Mutations in a nanobody modelled against an ArsR family regulator

The target was an ArsR family transcriptional regulator from Burkholderiaceae, possibly a single domain of the protein. The site combined helical surfaces with neighbouring loops, including the N-terminal segment. All structures and binding effects described here were predicted, not measured.

Target sequence: MKRTTYHGLAAAVPANLPDPLPEPAVSDLRLDAIFSALADPLRLTIVRRLLLESEAYDHPCSWFGFNRAKSSLTHHFKALREAGVIRQRQYGLERRSRVRTEDLDSRFPGLLQLVTAWDPPGNEQG

Starting nanobody sequence: QVQLQESGGGLVQAGGSLRLSCAAAGRTFSLIAMGWFRQAPGKEREFVGTMLLFSDKTYYADSVKGRFIISRDNAKNTVYLQMNSLKPEDTAVYYCAAGIGNLRGFGSFTYWGQGTQVTVSS

A model of the two together, with the target as the first chain:
Amino acid sequence: MKRTTYHGLAAAVPANLPDPLPEPAVSDLRLDAIFSALADPLRLTIVRRLLLESEAYDHPCSWFGFNRAKSSLTHHFKALREAGVIRQRQYGLERRSRVRTEDLDSRFPGLLQLVTAWDPPGNEQG
Amino acid sequence: QVQLQESGGGLVQAGGSLRLSCAAAGRTFSLIAMGWFRQAPGKEREFVGTMLLFSDKTYYADSVKGRFIISRDNAKNTVYLQMNSLKPEDTAVYYCAAGIGNLRGFGSFTYWGQGTQVTVSS
């Protein structure tokens, strides 16, 4: 077997994938806008959990199990999407999110690793 | 930018044990997960297990759960795969992998070792 670059397991892509909700093009990603979107512990937590714990192509808000009003959570996901950190799609009544991992790693190497290294305040590690 | 080197493979009787090592060198700050995959002759590469580097949390494929244990050195650049109660079905080339992969083995494992042969005889 010769040396190659491999991806690990791939989550199944939904057969009828809806178009993404409005987001910046890869070339329009701005580091300052991304930092502004990530300058909130809840938004950092959302992204960190998607990077470390995802086993599906994308995830609804309910997957996170936050104890917060839905209108407040919608605002946080929208802020991440408009900065280009996550991509969202509307599946009927359900909106699902995934990190734009390849886009962000390509444009801003090291950014995602820094997010995963962050230790949430007051949380038991582990 | 990251180099991985496996060691510890070999021939062992069924029921026996082996410990594989994977040393990582280079720009290791970019790694989120390290893990093990294996490939038997004529088969597709199979996920074995992973460890998140910041928390040491581990996850294993069902076929090895309870028999294989991933651990690491306190120096934090070497990950181990302890393989116990080995079966002939465990015979494969074992690969260390690392990258922006996650605990369940999904995502991008960009860096790979050369592989080490493990052969389990009956």

Residues are numbered sequentially along each chain, not by an antibody scheme. Each variant was made from, and compared with, the best design so far, called the working design.

The first variant combined p.Phe54Val in CDR2 with p.Gly105Ser in CDR3. Phe54 had packed against target Thr116 and Ala117, and Gly105 had shared a backbone hydrogen bond with target Leu9. With these mutations, the binder may well bind less avidly, the prediction indicated. No reliable binding arrangement emerged to explain the decline, and the starting design was kept.

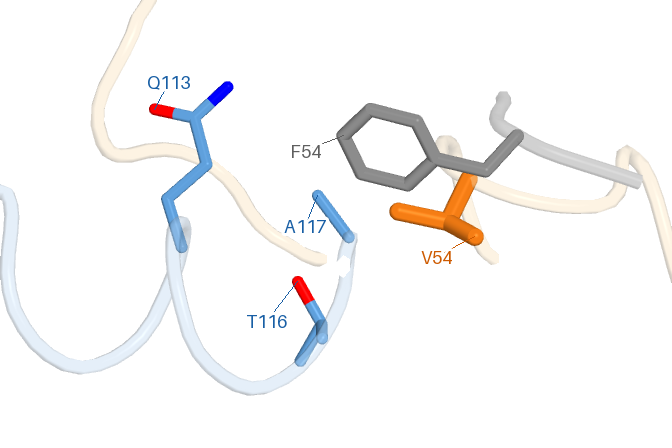
The p.Phe54Val site near target Gln113, Thr116 and Ala117, with the old side chain gray, the new one orange and target residues blue. These views use one predicted model apiece and draw its polar contacts as dashes; a bond that most other predictions lack is treated as absent in the text.

In CDR3, p.Phe109Ile and p.Thr110His replaced a phenylalanine lying against target Gly8 and a threonine that grazed target Tyr6. This variant showed greatly improved predicted binding and became the working design. Ile109 packed against target Tyr6, while His110 met and hydrogen-bonded to target Glu102, plausibly because its imidazole could reach the carboxylate. The binder shifted, giving up contacts with target Gly8 and Leu9. Binder Ser30 gained a hydrogen bond to target Asp105, and binder Ile32 and Asn102 engaged target Leu51. Neither mutation could be credited alone.

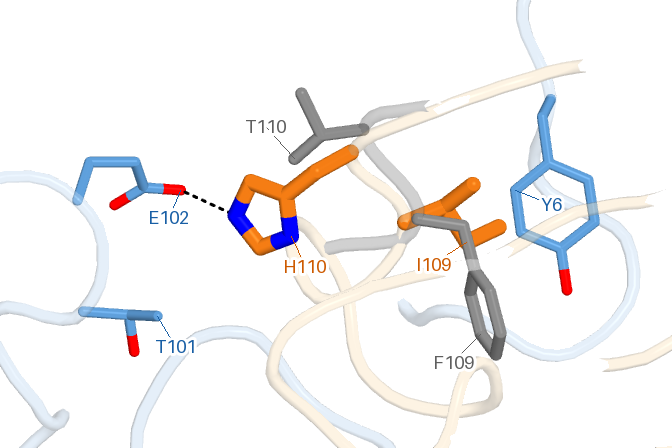
The p.Phe109Ile and p.Thr110His sites near target Tyr6, Thr101 and Glu102, with the old binder laid onto the new pose.

The CDR1 mutation p.Leu31Arg replaced a leucine that only brushed target Gln113. Where it was made, predicted affinity fell steeply, and it was discarded. The complex could not be modelled with confidence. So marginal a contact did not explain the loss, though leucine may have supported the loop's shape.

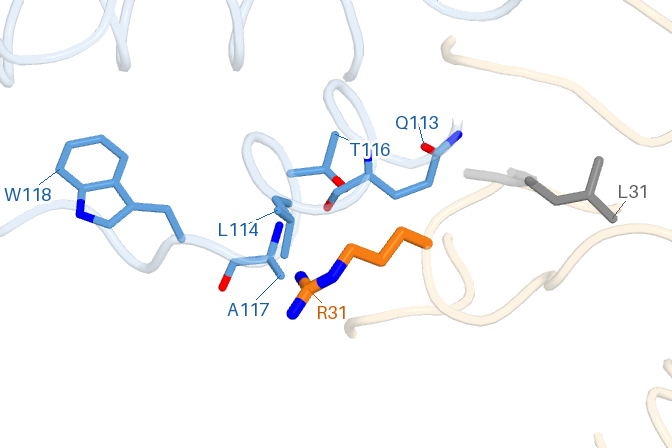
The p.Leu31Arg site near target Gln113, Thr116 and Ala117, with the variant laid onto the earlier design's pose.

Next, p.Phe54Tyr was paired with p.Ile100Trp in CDR3. Phe54 now rested on target Gln113 and Ala117, and Ile100 on target Thr101, Asp105 and Leu112. With this pair, the binder was expected to bind far less avidly, and neither was retained. Trp100 added contact with target Glu102 and a hydrogen bond to target Asp105, but Tyr54 only skimmed target Thr116, and binder Ile109 left target Tyr6. The extra bulk may have disturbed the fit.

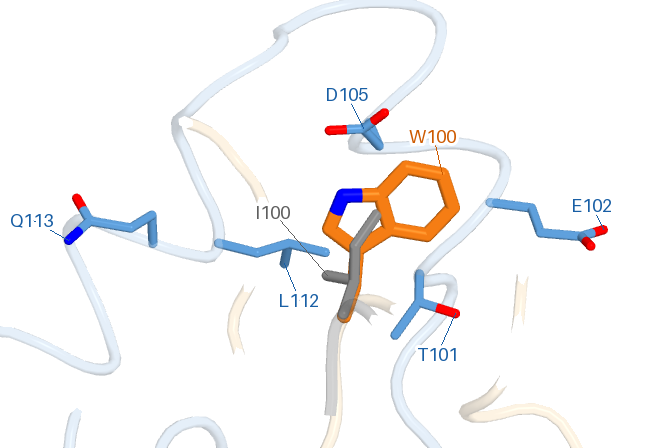
The p.Ile100Trp site near target Thr101, Glu102, Asp105 and Leu112.

The mutation p.Ile32Leu altered a CDR1 side chain nestled against target Leu51, Leu112, Gln113 and Thr116. The variant showed sharply reduced binding in the model and was dropped. Leu32 kept target Gln113 and Thr116 but lost both target leucines, and binder Ser30 lost its bond to target Asp105. Since the two side chains are isomers, this hydrophobic patch appeared to favor isoleucine's branching near the backbone.

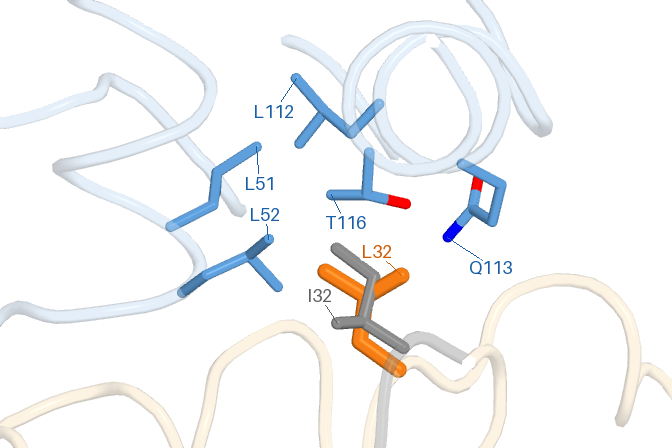
The p.Ile32Leu site near target Leu51, Leu112, Gln113 and Thr116.

In CDR3, p.Phe106Gly removed a ring that lay against target Val13 and Tyr57. Computed affinity slipped, so Phe106 stayed. Gly106 formed a backbone hydrogen bond with target Ala56, but the binder moved, and CDR1 lost contacts with target Leu51, Asp105 and Gly110. The ring's nonpolar packing probably helped hold the whole binder in position.

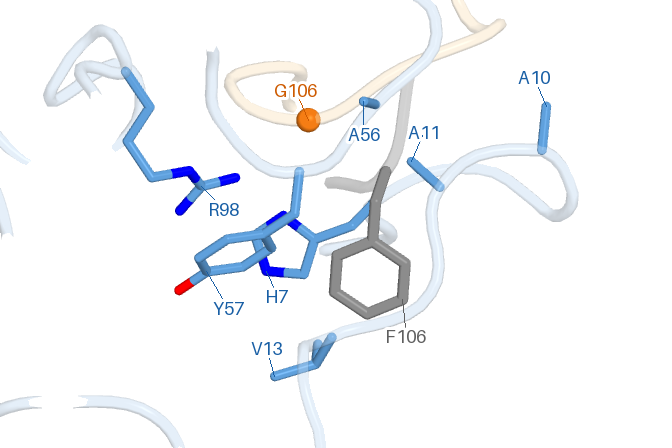
The p.Phe106Gly site near target Val13, Ala56 and Tyr57.

Another variant carried p.Phe29Leu in CDR1 and p.Gly105Leu. Phe29 had covered target Pro109 and Gly110, while Gly105 now shared a backbone hydrogen bond with target Ser54. With both leucines, the binder was predicted to bind much less avidly, and they were rejected. Leu29 made a backbone hydrogen bond to target Gln113, Leu105 lay against target Ser54 and Glu55, and framework Phe47 lost target Leu9. Either the missing aromatic ring or a greasy side chain beside polar residues could have been responsible.

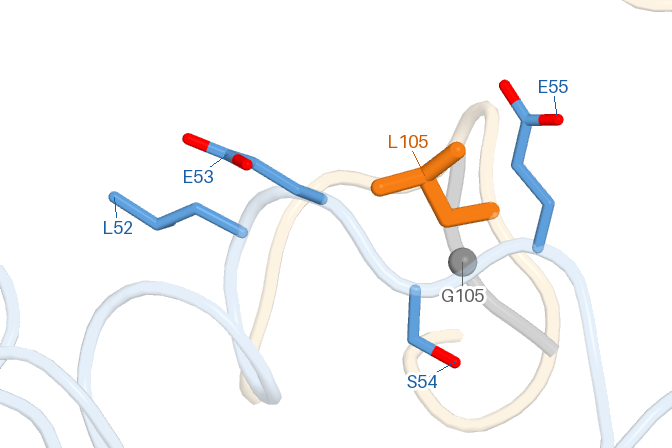
The p.Gly105Leu site near target Ser54 and Glu55, with the old binder laid onto the new pose.

The pair p.Phe29Pro and p.Leu31Val changed the ring on target Pro109 and Gly110 and the leucine at the edge of target Gln113. This variant showed greatly reduced predicted binding and was set aside. Its placement on the target was uncertain. Proline may have distorted CDR1, although the valine's effect could not be separated.

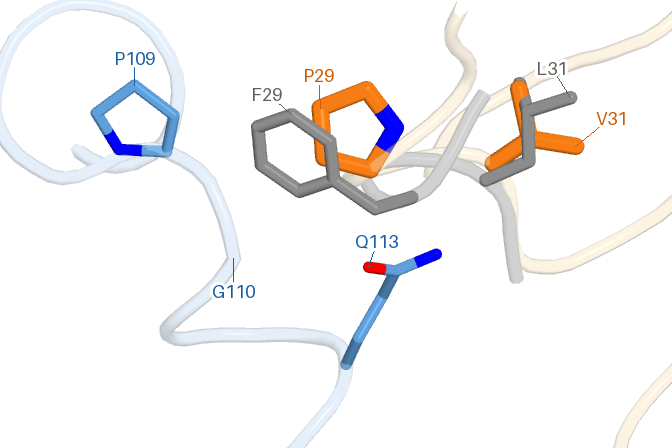
The p.Phe29Pro and p.Leu31Val sites near target Pro109, Gly110 and Gln113.

The mutations p.Ile32Val and p.Arg104Glu shortened the side chain on the target's Leu51 and Leu112 patch and reversed a CDR3 charge that formed a salt bridge with target Glu55. Where both were made, expected affinity plunged, leaving the working design unchanged. No dependable complex was obtained. Repulsion from target Glu55 and poorer filling of the patch were both plausible causes.

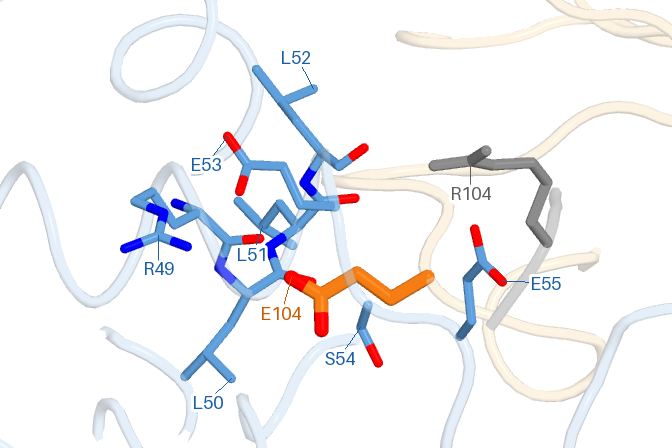
The p.Arg104Glu site near target Ser54 and Glu55, with the variant laid onto the earlier design's pose.

Next came p.Leu52Arg in CDR2 and p.Gly107Ser in CDR3. Binder Leu52 had packed against target Leu52, and Gly107 had lightly touched target Arg98 and Glu102. With these changes, the binder may well bind far less avidly, according to the model, and they were not kept. Ser107 remained peripheral, while Arg52 still touched target Leu52 and hydrogen-bonded to its backbone. Binder Arg27 reached target Pro109, but contacts with target Leu9, Leu51 and Asp105 were lost. A charge may have suited this nonpolar spot poorly.

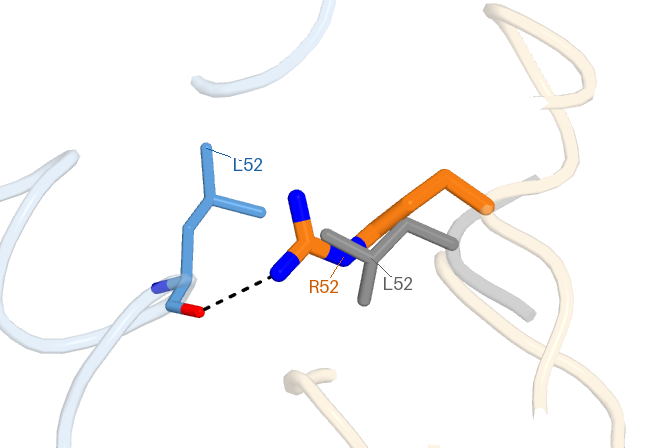
The p.Leu52Arg site beside target Leu52.

The single mutation p.Leu52His changed the same leucine-to-leucine contact. The variant showed reduced predicted binding, and leucine was retained. His52 still met target Leu52, but binder Ile32 lost target Leu51, binder Phe47 lost target Leu9, and binder Phe106 traded target Val13 for Ala56. As with arginine, a more polar side chain seemed to unsettle the surrounding packing.

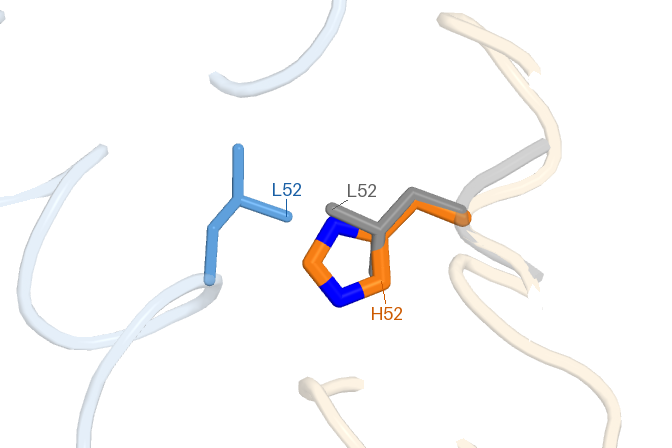
The p.Leu52His site beside target Leu52.

The combination p.Phe54Val and p.Gly105Ser was then made in the current working design, where Phe54 lay on target Gln113 and Ala117 and Gly105 bonded to the backbone of target Ser54. Predicted affinity climbed steeply, and this became the working design. Val54 packed against target Leu52, and Ser105 against target Glu55 and Ala56. Binder Arg27 reached target Pro109, and binder Phe47 gained a backbone hydrogen bond with target His7. The same pair had fared poorly in the starting design, so its benefit probably depended on the shift that accompanied Ile109 and His110.

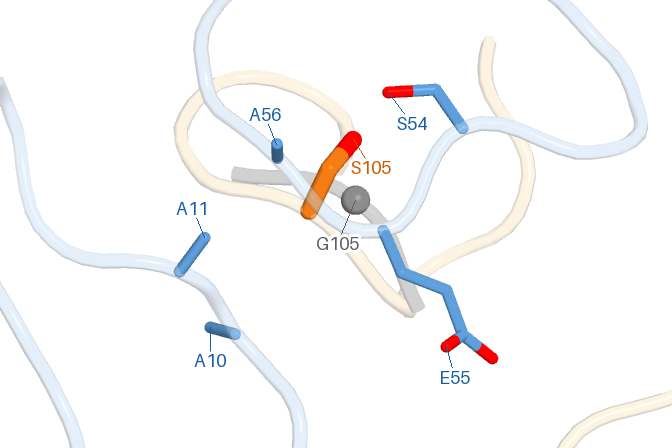
The p.Gly105Ser site near target Ser54, Glu55 and Ala56.

In CDR3, p.Arg104Phe was combined with p.Phe106His. Arg104 had formed the salt bridge with target Glu55, touched target Leu9 and bonded to the backbone of target Leu52. Phe106 had contacted target Thr4, Val13 and Tyr57. With this pair, the binder was expected to bind much less avidly, and it was discarded. Phe104 lay against target Tyr6 and Glu55 and made a backbone hydrogen bond with target Ala11, while His106 moved to target Ala10. These contacts apparently could not replace the charge pair and the original ring packing.

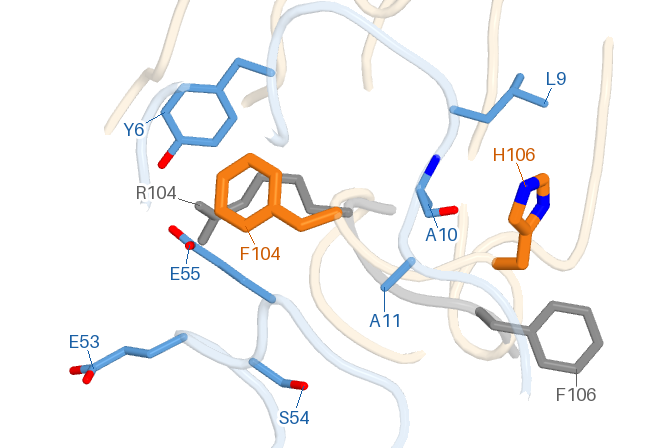
The p.Arg104Phe and p.Phe106His sites near target Tyr6, Ala10, Ala11 and Glu55.

The CDR1 mutation p.Ser30Val replaced a serine that hydrogen-bonded to target Asp105 and the backbone of target Gly110. The variant showed improved predicted binding and became the working design. Val30 packed against target Pro109, which binder Arg27 no longer touched. Nonpolar contact with the proline ring seemed to outweigh the serine's hydrogen bonds, which water could also supply.

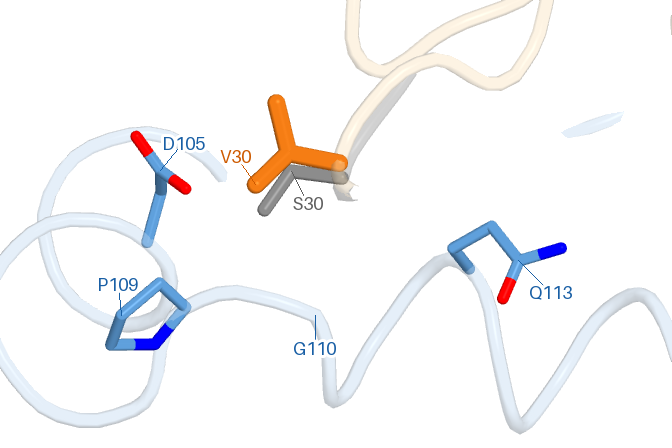
The p.Ser30Val site near target Asp105, Pro109 and Gly110.

The mutations p.Phe29Gly and p.Ile32Ala trimmed the side chains resting, respectively, on target Pro109 and Gly110 and on target Leu51, Leu112, Gln113 and Thr116. Where both were made, computed affinity dropped sharply, and they were rejected. The model gave no trustworthy arrangement, consistent with CDR1 losing much of its hydrophobic surface.

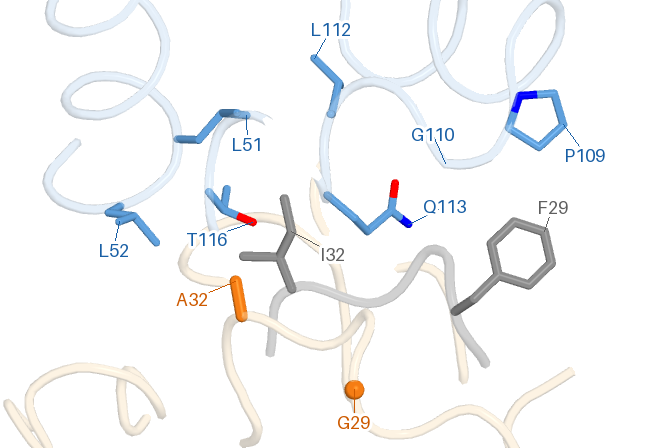
The p.Phe29Gly and p.Ile32Ala sites near target Leu51, Pro109, Gly110 and Leu112.

The best design overall carried p.Ser30Val, p.Phe54Val, p.Gly105Ser, p.Phe109Ile and p.Thr110His. Its interface was modelled with confidence, and it was predicted to bind far better than the starting design.

Final nanobody sequence: QVQLQESGGGLVQAGGSLRLSCAAAGRTFVLIAMGWFRQAPGKEREFVGTMLLVSDKTYYADSVKGRFIISRDNAKNTVYLQMNSLKPEDTAVYYCAAGIGNLRSFGSIHYWGQGTQVTVSS

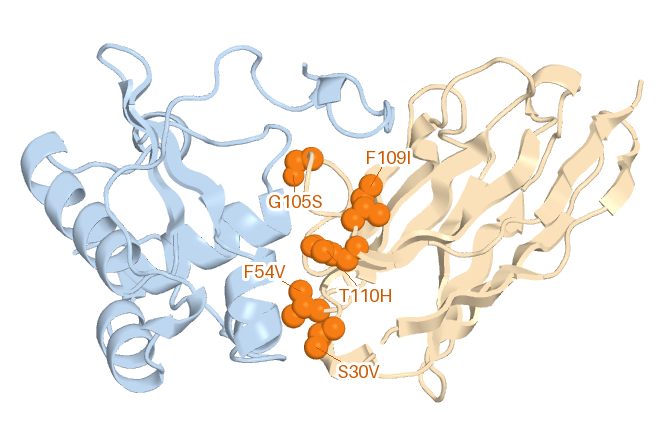
The whole final complex, with the target pale blue, the binder pale orange and side chains that differ from the start as orange spheres.

The predictions favored a hydrophobic core with polar partners for the target's acidic residues. Single mutations supported binder Ile32 against target Leu51 and Leu112, binder Leu52 against target Leu52, Phe106 against target Val13 and Tyr57, Val30 against target Pro109, and Leu31 despite its minimal contact. Paired mutations suggested keeping aromatic Phe29 on target Pro109 and Gly110, aliphatic Ile100 near target Leu112, and cationic Arg104 at target Glu55. Binder Ile109 and His110, facing target Tyr6 and Glu102, were favored together, as were the compact Val54 and Ser105 once that pair was present. The predictions argued against reshaping or shrinking binder Ile32, removing the rings at binder positions 29 and 106, placing polar side chains at binder position 52, and giving up the positive charge at 104. An added hydrogen bond did not make up for disrupted packing.